The surface covered by our binder lay on a four-helix bundle protein from Prevotellaceae, and it brought together the start of the chain, a patch from the middle, and the last helix with its trailing tail.

Here is the target: MELFYYRRLDVYRDAKQLAVNINEVLKSFPKEERYALTSQLQRASTSVMFNIAEGFGRYSSKERTHFLDIANGSLMEVSSQIELAEAYHYISTTQREEFDNQILSIVKQLAGLRKALLQSPNSSSLITK

And here is the starting binder, of 90 residues: PSPETVERVREGAEARLELMRRLGVDYDPDEDDSAARAAASLREHHPEDADPVLFLLDMALFVEHGQVSPELMAEHDEAVERVREAIARQ

This is the structural model for those sequences.
Amino acid sequence: MELFYYRRLDVYRDAKQLAVNINEVLKSFPKEERYALTSQLQRASTSVMFNIAEGFGRYSSKERTHFLDIANGSLMEVSSQIELAEAYHYISTTQREEFDNQILSIVKQLAGLRKALLQSPNSSSLITK
Amino acid sequence: PSPETVERVREGAEARLELMRRLGVDYDPDEDDSAARAAASLREHHPEDADPVLFLLDMALFVEHGQVSPELMAEHDEAVERVREAIARQ
């Protein structure tokens, strides 16, 4: 279904997998975090994939880069919250390092797409003309 | 991306351009807002063709910047078939 093609993008799939993986560790957070760190992590981690999808529903480069920038900001939020979760001993150092690797991969993919969206139409010579 | 993938996407882009020409939808790849205007025109005047055409406009971005998967290419090939069917109806 062409309308939903964003679901086939590696960056979207990776962001979805990050959200799923975070949701799994949140099941073990103490109940006193339910309306604090747990809620904040749920919101930030899902915001990454939602803003990627929002960006690819737009056809202007300005709007697309806006939503990709929001997604990147949410990734930084997740990285900070995961570091705090490690400091609170809710996740292990190994788990935090695994999340860091997932976040870094998505950041690199978003940076590549953002650069492409800001390039002049003449910088992509393989297909676009 | 493989030379085969690039050629498939180039053929899809050619089919897309042909359909846009037959539908009278103006598109200039060198103009920043052209895709947004083409999208509005397609959705208003040719809603049955809008989604496959607009998806094919995006494929070059995805292929050239490493956002390619077998599932995306299957979606691409389906969109090309829909565009070719639409051309045949013109």
């Amino acid at each position: 279904m062409e309308l939903f093609y964003y679901r086939r993008l590696d960056v979207y799939r990776d962001a979805k997998q990050l959200a799923v993986n975070i949701n799994e560790v949140l099941k073990s957070f103490p109940k006193e975090e339910r309306y604090a760190l747990t809620s904040q992590l749920q919101r930030a981690s899902t915001s990454v994939m939602f803003n990627i999808a929002e960006g690819f529903g737009r056809y202007s480069s300005k709007e697309r880069t806006h939503f990709l920038d929001i997604a990147n900001g949410s990734l930084m939020e997740v990285s900070s919250q995961i570091e705090l979760a490690e400091a609170y001993h809710y996740i292990s150092t190994t788990q935090r390092e695994e999340f860091d690797n997932q976040i870094l991969s998505i950041v690199k993919q978003l940076a590549g797409l953002r650069k492409a969206l800001l390039q002049s139409p003449n910088s992509s010579s393989l297909i676009t003309k | 991306p493989s030379p085969e993938t690039v050629e498939r996407v180039r053929e899809g882009a050619e089919a897309r351009l042909e359909l846009m020409r037959r539908l009278g939808v103006d598109y200039d790849p060198d103009e920043d807002d052209s895709a947004a205007r083409a999208a509005a025109s397609l959705r208003e005047h040719h809603p049955e063709d809008a989604d496959p055409v607009l998806f094919l406009l995006d494929m070059a971005l995805f292929v050239e910047h490493g956002q390619v998967s077998p599932e995306l290419m299957a979606e691409h090939d389906e969109a090309v078939e829909r565009v070719r069917e639409a051309i045949a109806r013109q």

The binder's third helix lay at the center, against the target's Y5, L9, F56, Y59 and L113. Its first helix reached the tail at target L126 and I127, and its fourth ran past target M1, E2, R8 and R13. None of these binders was made or tested, so every structure and outcome you will meet was computed. A script chose the changes, always in the binder, and each candidate was compared with the reference, the best design up to that point.

## Candidate 1

In the presence of V63→W + E75→Y, predicted binding appeared unaffected. Binder V63, in the third helix, had no steady partner, whereas tryptophan reached target L126. In the fourth helix, tyrosine kept the glutamate's contact with target M1 and its hydrogen bond to the backbone of E2, and also lay against Y5 and R8. But binder P52 and F55 lost touch with target E2, and binder E64 no longer rested on target L126. Gains and losses may have cancelled, and the starting design remained the reference.

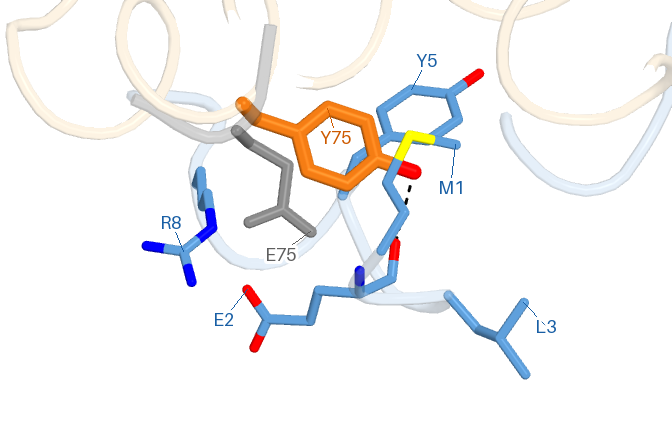
E75→Y beside target M1, E2, Y5 and R8, with the old side chain in gray, the new in orange and the target in blue. The close-ups each come from a single predicted structure, whose polar contacts are dashed; a bond that most other predictions lack is treated as absent in the text.

## Candidate 2

Applied to this binder, F55→I + Q67→I + S69→D + A79→S was predicted to be detrimental. The variant could not be placed reliably, so we can reason only from the old contacts. Binder F55 had leaned on target E2 and Y5, and binder A79 on E2. In the loop after the third helix, S69 had bonded to the backbone of target R8, and Q67 to target Q109 and the backbone of D10 and V11. An isoleucine side chain cannot make such hydrogen bonds, which was one plausible cost.

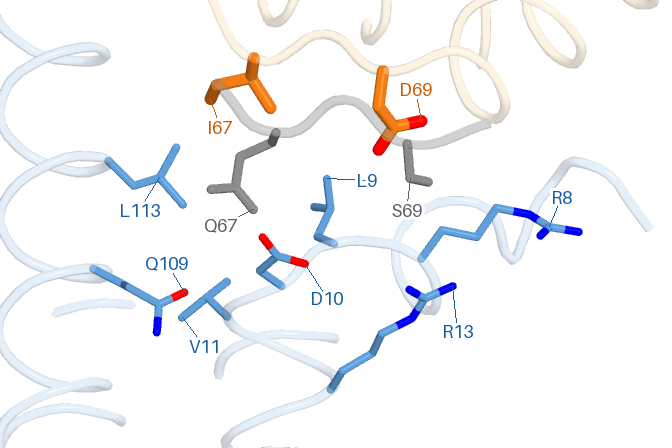
Q67→I and S69→D near target R8, D10, V11 and Q109.

## Candidate 3

The binder bearing V68→T + L72→F was expected to stick less well than the reference. Binder V68, in that same loop, had only grazed target D10, while L72, in the fourth helix, had nestled against target R8 and L9. A rigid ring might have fitted there less easily than leucine, but with no dependable model of the complex, that stayed a guess.

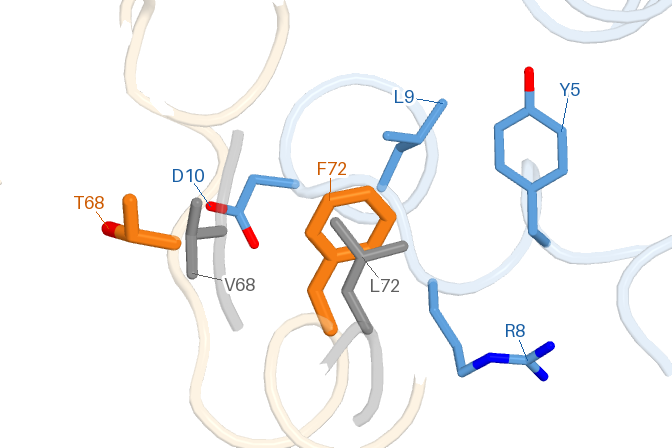
L72→F and V68→T beside target Y5, R8, L9 and D10.

## Candidate 4

What we modeled here was A35→Y + L54→E, and it appeared to impair binding. Both positions faced target Y59: binder A35 brushed it from the second helix, and L54 pressed on it from the third. The new arrangement was uncertain. Still, glutamate put a charge where a greasy side chain had met an aromatic ring, and tyrosine may have needed more room than there was.

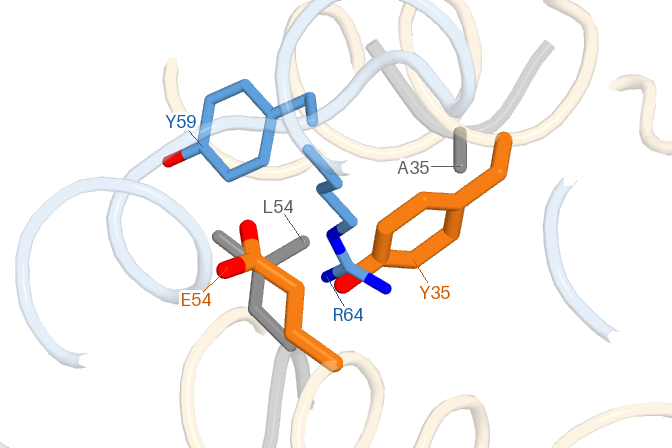
A35→Y and L54→E with target Y59 and R64.

## Candidate 5

Introduced together, A13→L + F55→Y + E64→Y + L72→F were a predicted setback. Binder A13, in the first helix, had just skimmed target I127, and E64, in the third, had rested on target L126 and bonded to its backbone. F55 and L72 had covered the target's opening stretch. All four side chains grew, so crowding was conceivable, but no trustworthy placement emerged to show it.

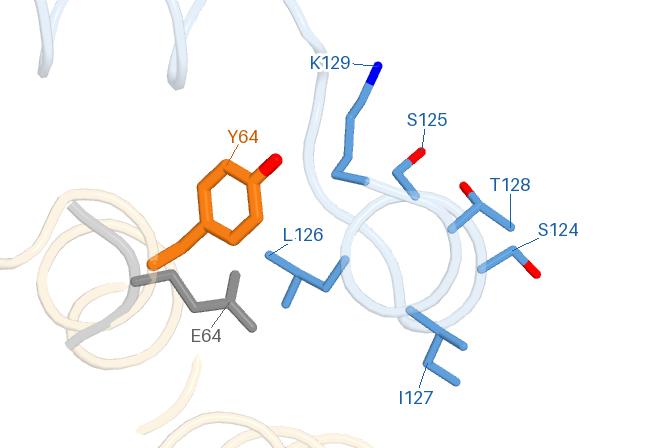
E64→Y beside the target's tail, from S124 to K129.

## Candidate 6

With L54→A + D58→I + F62→S + R82→G present, computed binding appeared diminished, and the binder's position was unresolved. Consider what was removed. Binder D58 had made a hydrogen bond to target Y5 and a salt bridge to R64, and binder F62 had sat among target Y5, L9 and F56. Binder L54 had covered target Y59, and R82 had paired with target E2. Losing both charge pairs and so much hydrophobic surface probably hurt.

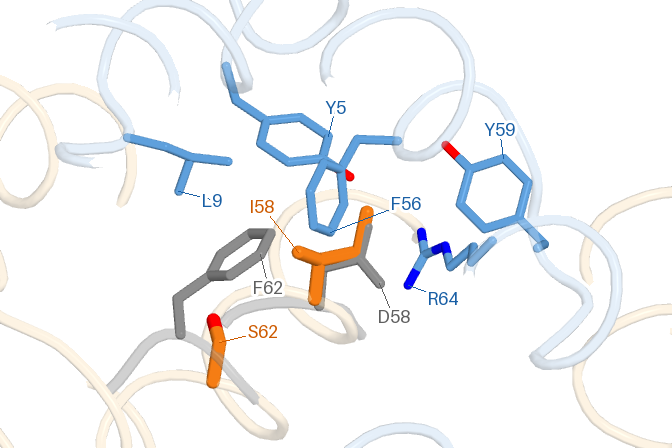
D58→I and F62→S, laid onto the earlier design's pose, among target Y5, L9, F56 and R64.

## Candidate 7

The combination V63→Y + E64→L + Q67→N + L72→Y was predicted to harm binding, and gave no reliable complex. Leucine lacked the polar side chain that binder E64 had offered the target's tail. Asparagine kept the amide of binder Q67 but was one carbon shorter, perhaps too short to span target D10, V11 and Q109. The two added rings could also have contributed.

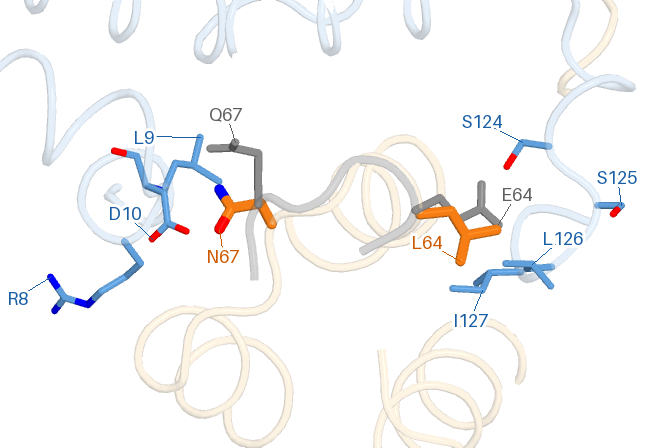
Q67→N and E64→L, laid onto the earlier design's pose, near target L9, D10 and L126.

## Candidate 8

The binder carrying A36→I + D58→L was modeled as sticking more weakly than the reference. Binder A36, in the second helix, had scarcely met target Y59. Leucine at 58, though similar in shape to aspartate, could neither bond to target Y5 nor balance the charge of R64. I would suspect that loss, although the placement was doubtful and the branched side chain at 36 could share the blame.

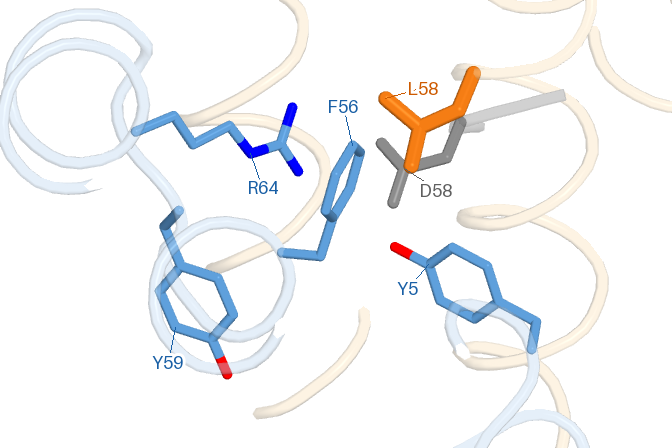
D58→L among target Y5, F56, Y59 and R64.

## Candidate 9

Here we modeled D32→L + A36→L, and it appeared to weaken binding. Binder D32, in the loop before the second helix, had been only on the fringe of target P121, as A36 had been of Y59. These faint contacts did not explain the result, and the variant settled into no convincing position.

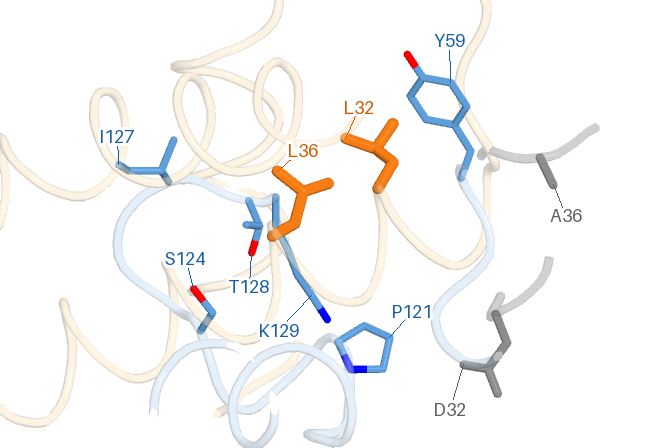
D32→L and A36→L, laid onto the earlier design's pose, near target Y59 and P121.

## Candidate 10

Brought into this binder, E64→Y + Q67→V + S69→T + A79→D was a step back for predicted binding. The complex was again ill defined. Valine could not supply the side-chain hydrogen bonds of binder Q67, and aspartate at 79 put an acid where alanine had touched target E2, inviting repulsion. Tyrosine altered the contact with the tail, while threonine at least preserved the hydroxyl at 69.

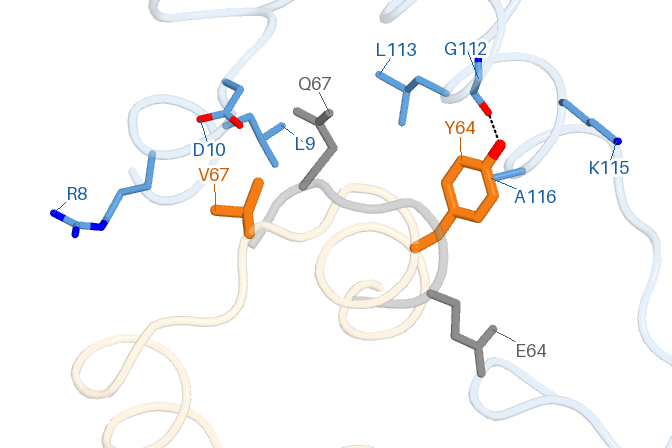
E64→Y and Q67→V with target L9, D10, L113 and A116.

## Candidate 11

In the presence of L61→A + E64→K, predicted binding appeared reduced. Binder L61, in the third helix, had met target L113, and alanine would offer that hydrophobic partner much less surface. Lysine reversed the charge beside target L126. Either could have mattered, and the model was too uncertain to show new contacts.

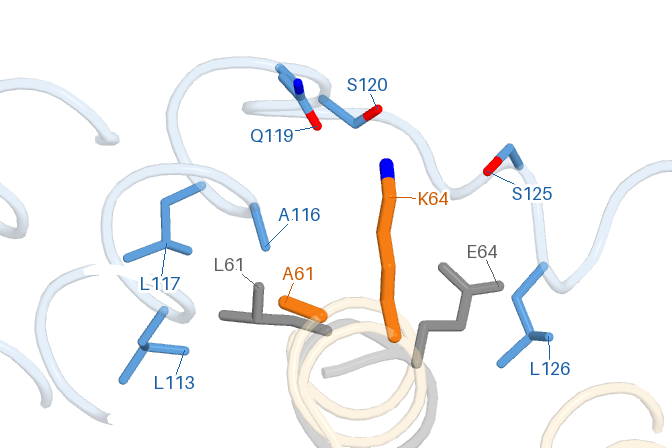
E64→K and L61→A near target L113, A116, L117 and L126.

## Candidate 12

Applied to this binder, A35→M + S69→T was predicted to be beneficial. Where alanine had only brushed target Y59, methionine lay properly against it, and threonine kept the serine's hydrogen bond to the backbone of target R8. A flexible, sulfur-containing chain can adapt to an aromatic ring, perhaps more easily than the tyrosine tried earlier, though neither change here was tried alone. Both were carried forward in the new reference.

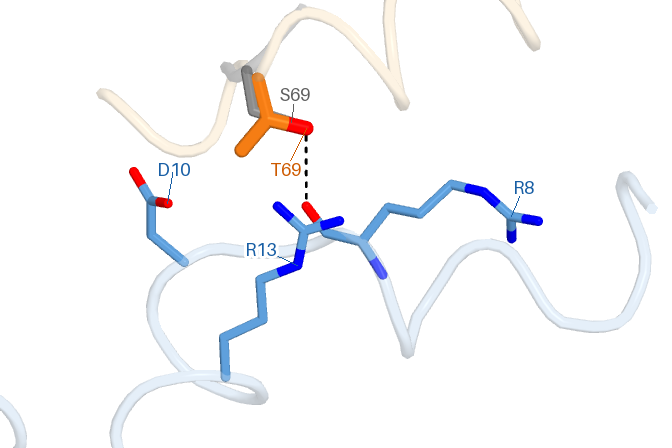
S69→T beside target R8, D10 and R13.

## Candidate 13

The binder bearing V63→T + Q67→E was expected to stick far less well than the new reference, and could not be positioned with any assurance. Binder V63 had made only glancing contact with target L126. Glutamate matched the size of binder Q67, but could not donate hydrogen bonds as an amide does, and brought a negative charge toward target D10. That seemed the likelier source of trouble.

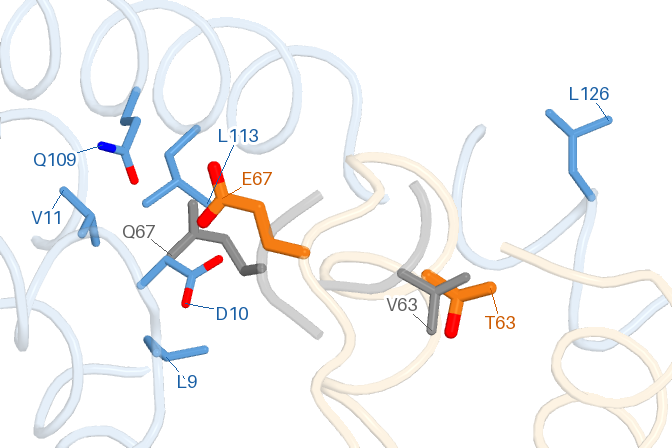
Q67→E and V63→T near target D10, V11, Q109 and L126.

## Candidate 14

What we modeled next was A39→V + E75→D, and it appeared to impair binding. Valine, in the second helix, still touched target Y59, but binder A36 lost its contact with that ring. In this reference, binder E75 formed a salt bridge with target R8. Aspartate kept it and drew away from the like charge of target E2, while giving up M1 and the bond to the E2 backbone. Binder L61, E64 and H65 actually gained contacts, so the cause was unclear.

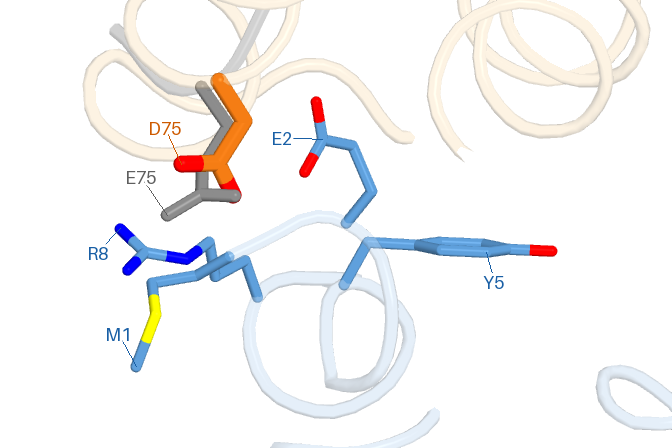
E75→D beside target M1, E2, Y5 and R8.

## Candidate 15

Introduced into the reference, E64→I + A79→K was a large predicted setback. Binder E64 had been hydrogen-bonded to target S125, a role the isoleucine side chain could not fill. You might have expected lysine at 79 to suit the neighboring target E2, but no credible complex emerged in which to look for that pairing.

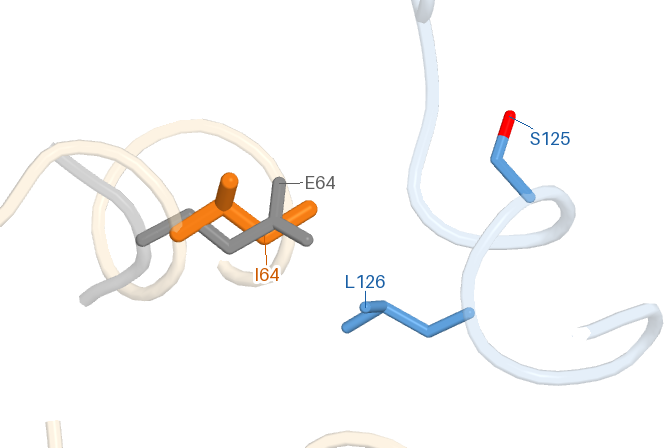
E64→I beside target S125 and L126.

## Candidate 16

In the presence of A36→S + L57→F + H65→A + E75→D, predicted binding appeared greatly enhanced. Binder L57, in the third helix, had lacked a steady partner, but phenylalanine touched both target Y59 and K129, linking the middle patch to the tail. Binder R16 and Y27 also gained hydrogen bonds to the backbone of target K129. Alanine at 65 met target L113, where histidine had met A116, and aspartate at 75 again kept the salt bridge to target R8.

There were losses too. Serine at 36 loosened the contacts with target Y59 and S60, binder T69 lost its bond to target R8, and binder A79 left target E2. A better-held tail was a plausible explanation for the gain, but no single change could claim it, and E75→D had also appeared in a weaker candidate. All four went into the new reference.

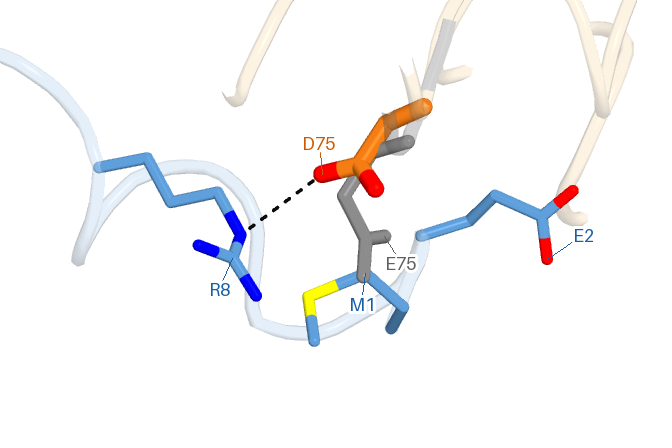
E75→D with target M1, E2 and R8.

## Candidate 17

Applied to that design, E64→Y + L72→K was predicted to be detrimental. Tyrosine moved the contact and backbone hydrogen bond at 64 from target L126 to I127. Lysine traded the leucine's contact with target R8 for a salt bridge to D10. Meanwhile, binder Q67 lost its bonds to the backbone of target D10 and V11. The new charge pair apparently did not repay that disruption.

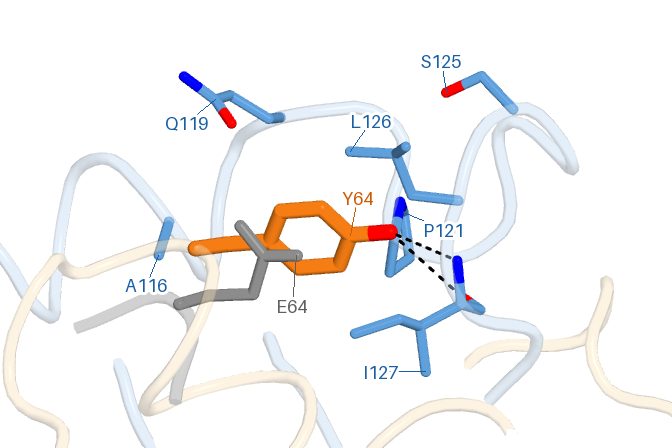
E64→Y near target S125, L126 and I127.

## Candidate 18

The binder bearing Y27→F + Q67→K was expected to stick far less well than the reference. Without its hydroxyl, the ring at binder loop position 27 lost its bond to the backbone of target K129 and lay against N122 instead. Lysine at 67 merely skimmed target L9, Q109 and L113, with none of the glutamine's hydrogen bonds. Binder V9, R10 and R16 also lost their holds on the tail, so both ends of the interface seemed to suffer.

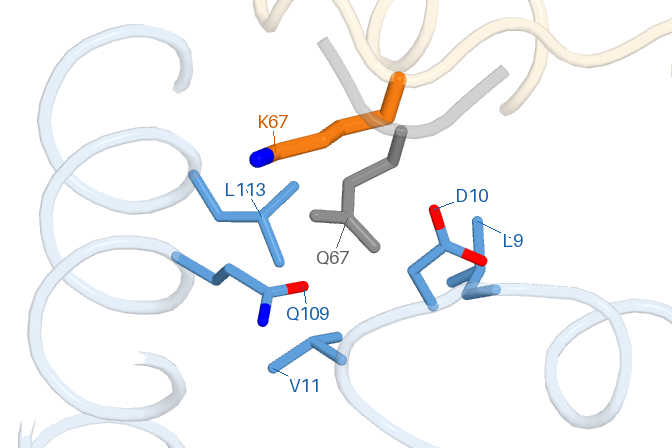
Q67→K beside target D10, V11, Q109 and L113.

## What this target wants

The best design was candidate 16, predicted to bind far better than the start, with a confidently modeled interface. It carried A35→M + A36→S + L57→F + H65→A + S69→T + E75→D.

Here is its sequence: PSPETVERVREGAEARLELMRRLGVDYDPDEDDSMSRAAASLREHHPEDADPVLFLFDMALFVEAGQVTPELMADHDEAVERVREAIARQ

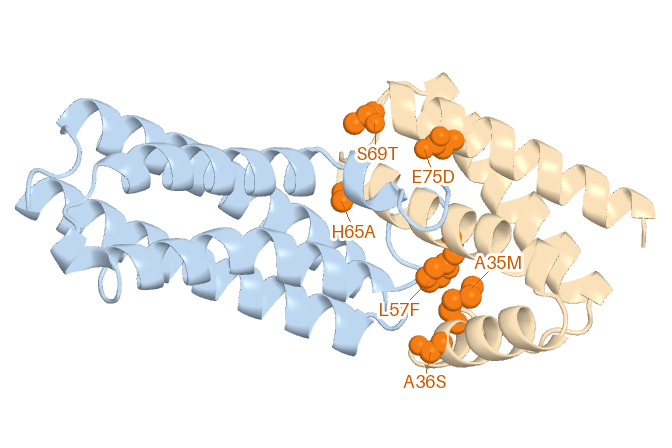
The final complex, with the target in pale blue, the binder in pale orange and the side chains that differ from the start as orange spheres.

So what did the predictions favor? Changes always came in groups, so take these as inferences. The center called for hydrophobic side chains: binder F55 and F62 against target Y5, binder L61 against target F56, L113 and L117, and binder M35, A39, L54 and F57 around target Y59. Small residues served at binder positions 36 and 65.

Around that center, the predictions favored well-placed polar groups: binder D58 for target Y5 and R64, binder E71 and D75 for target R13 and R8, and above all binder Q67 for target D10, V11 and Q109. The target's tail was held through its backbone by binder R10, R16, Y27 and E64.

Every candidate that replaced binder D58, E64, Q67 or L72 was predicted to bind worse, as were those with bulky side chains at 36. The predictions argued against trading hydrogen-bonding groups for greasy ones or thinning the hydrophobic center, and favored added contact around target Y59 and K129 that left the polar anchors in place.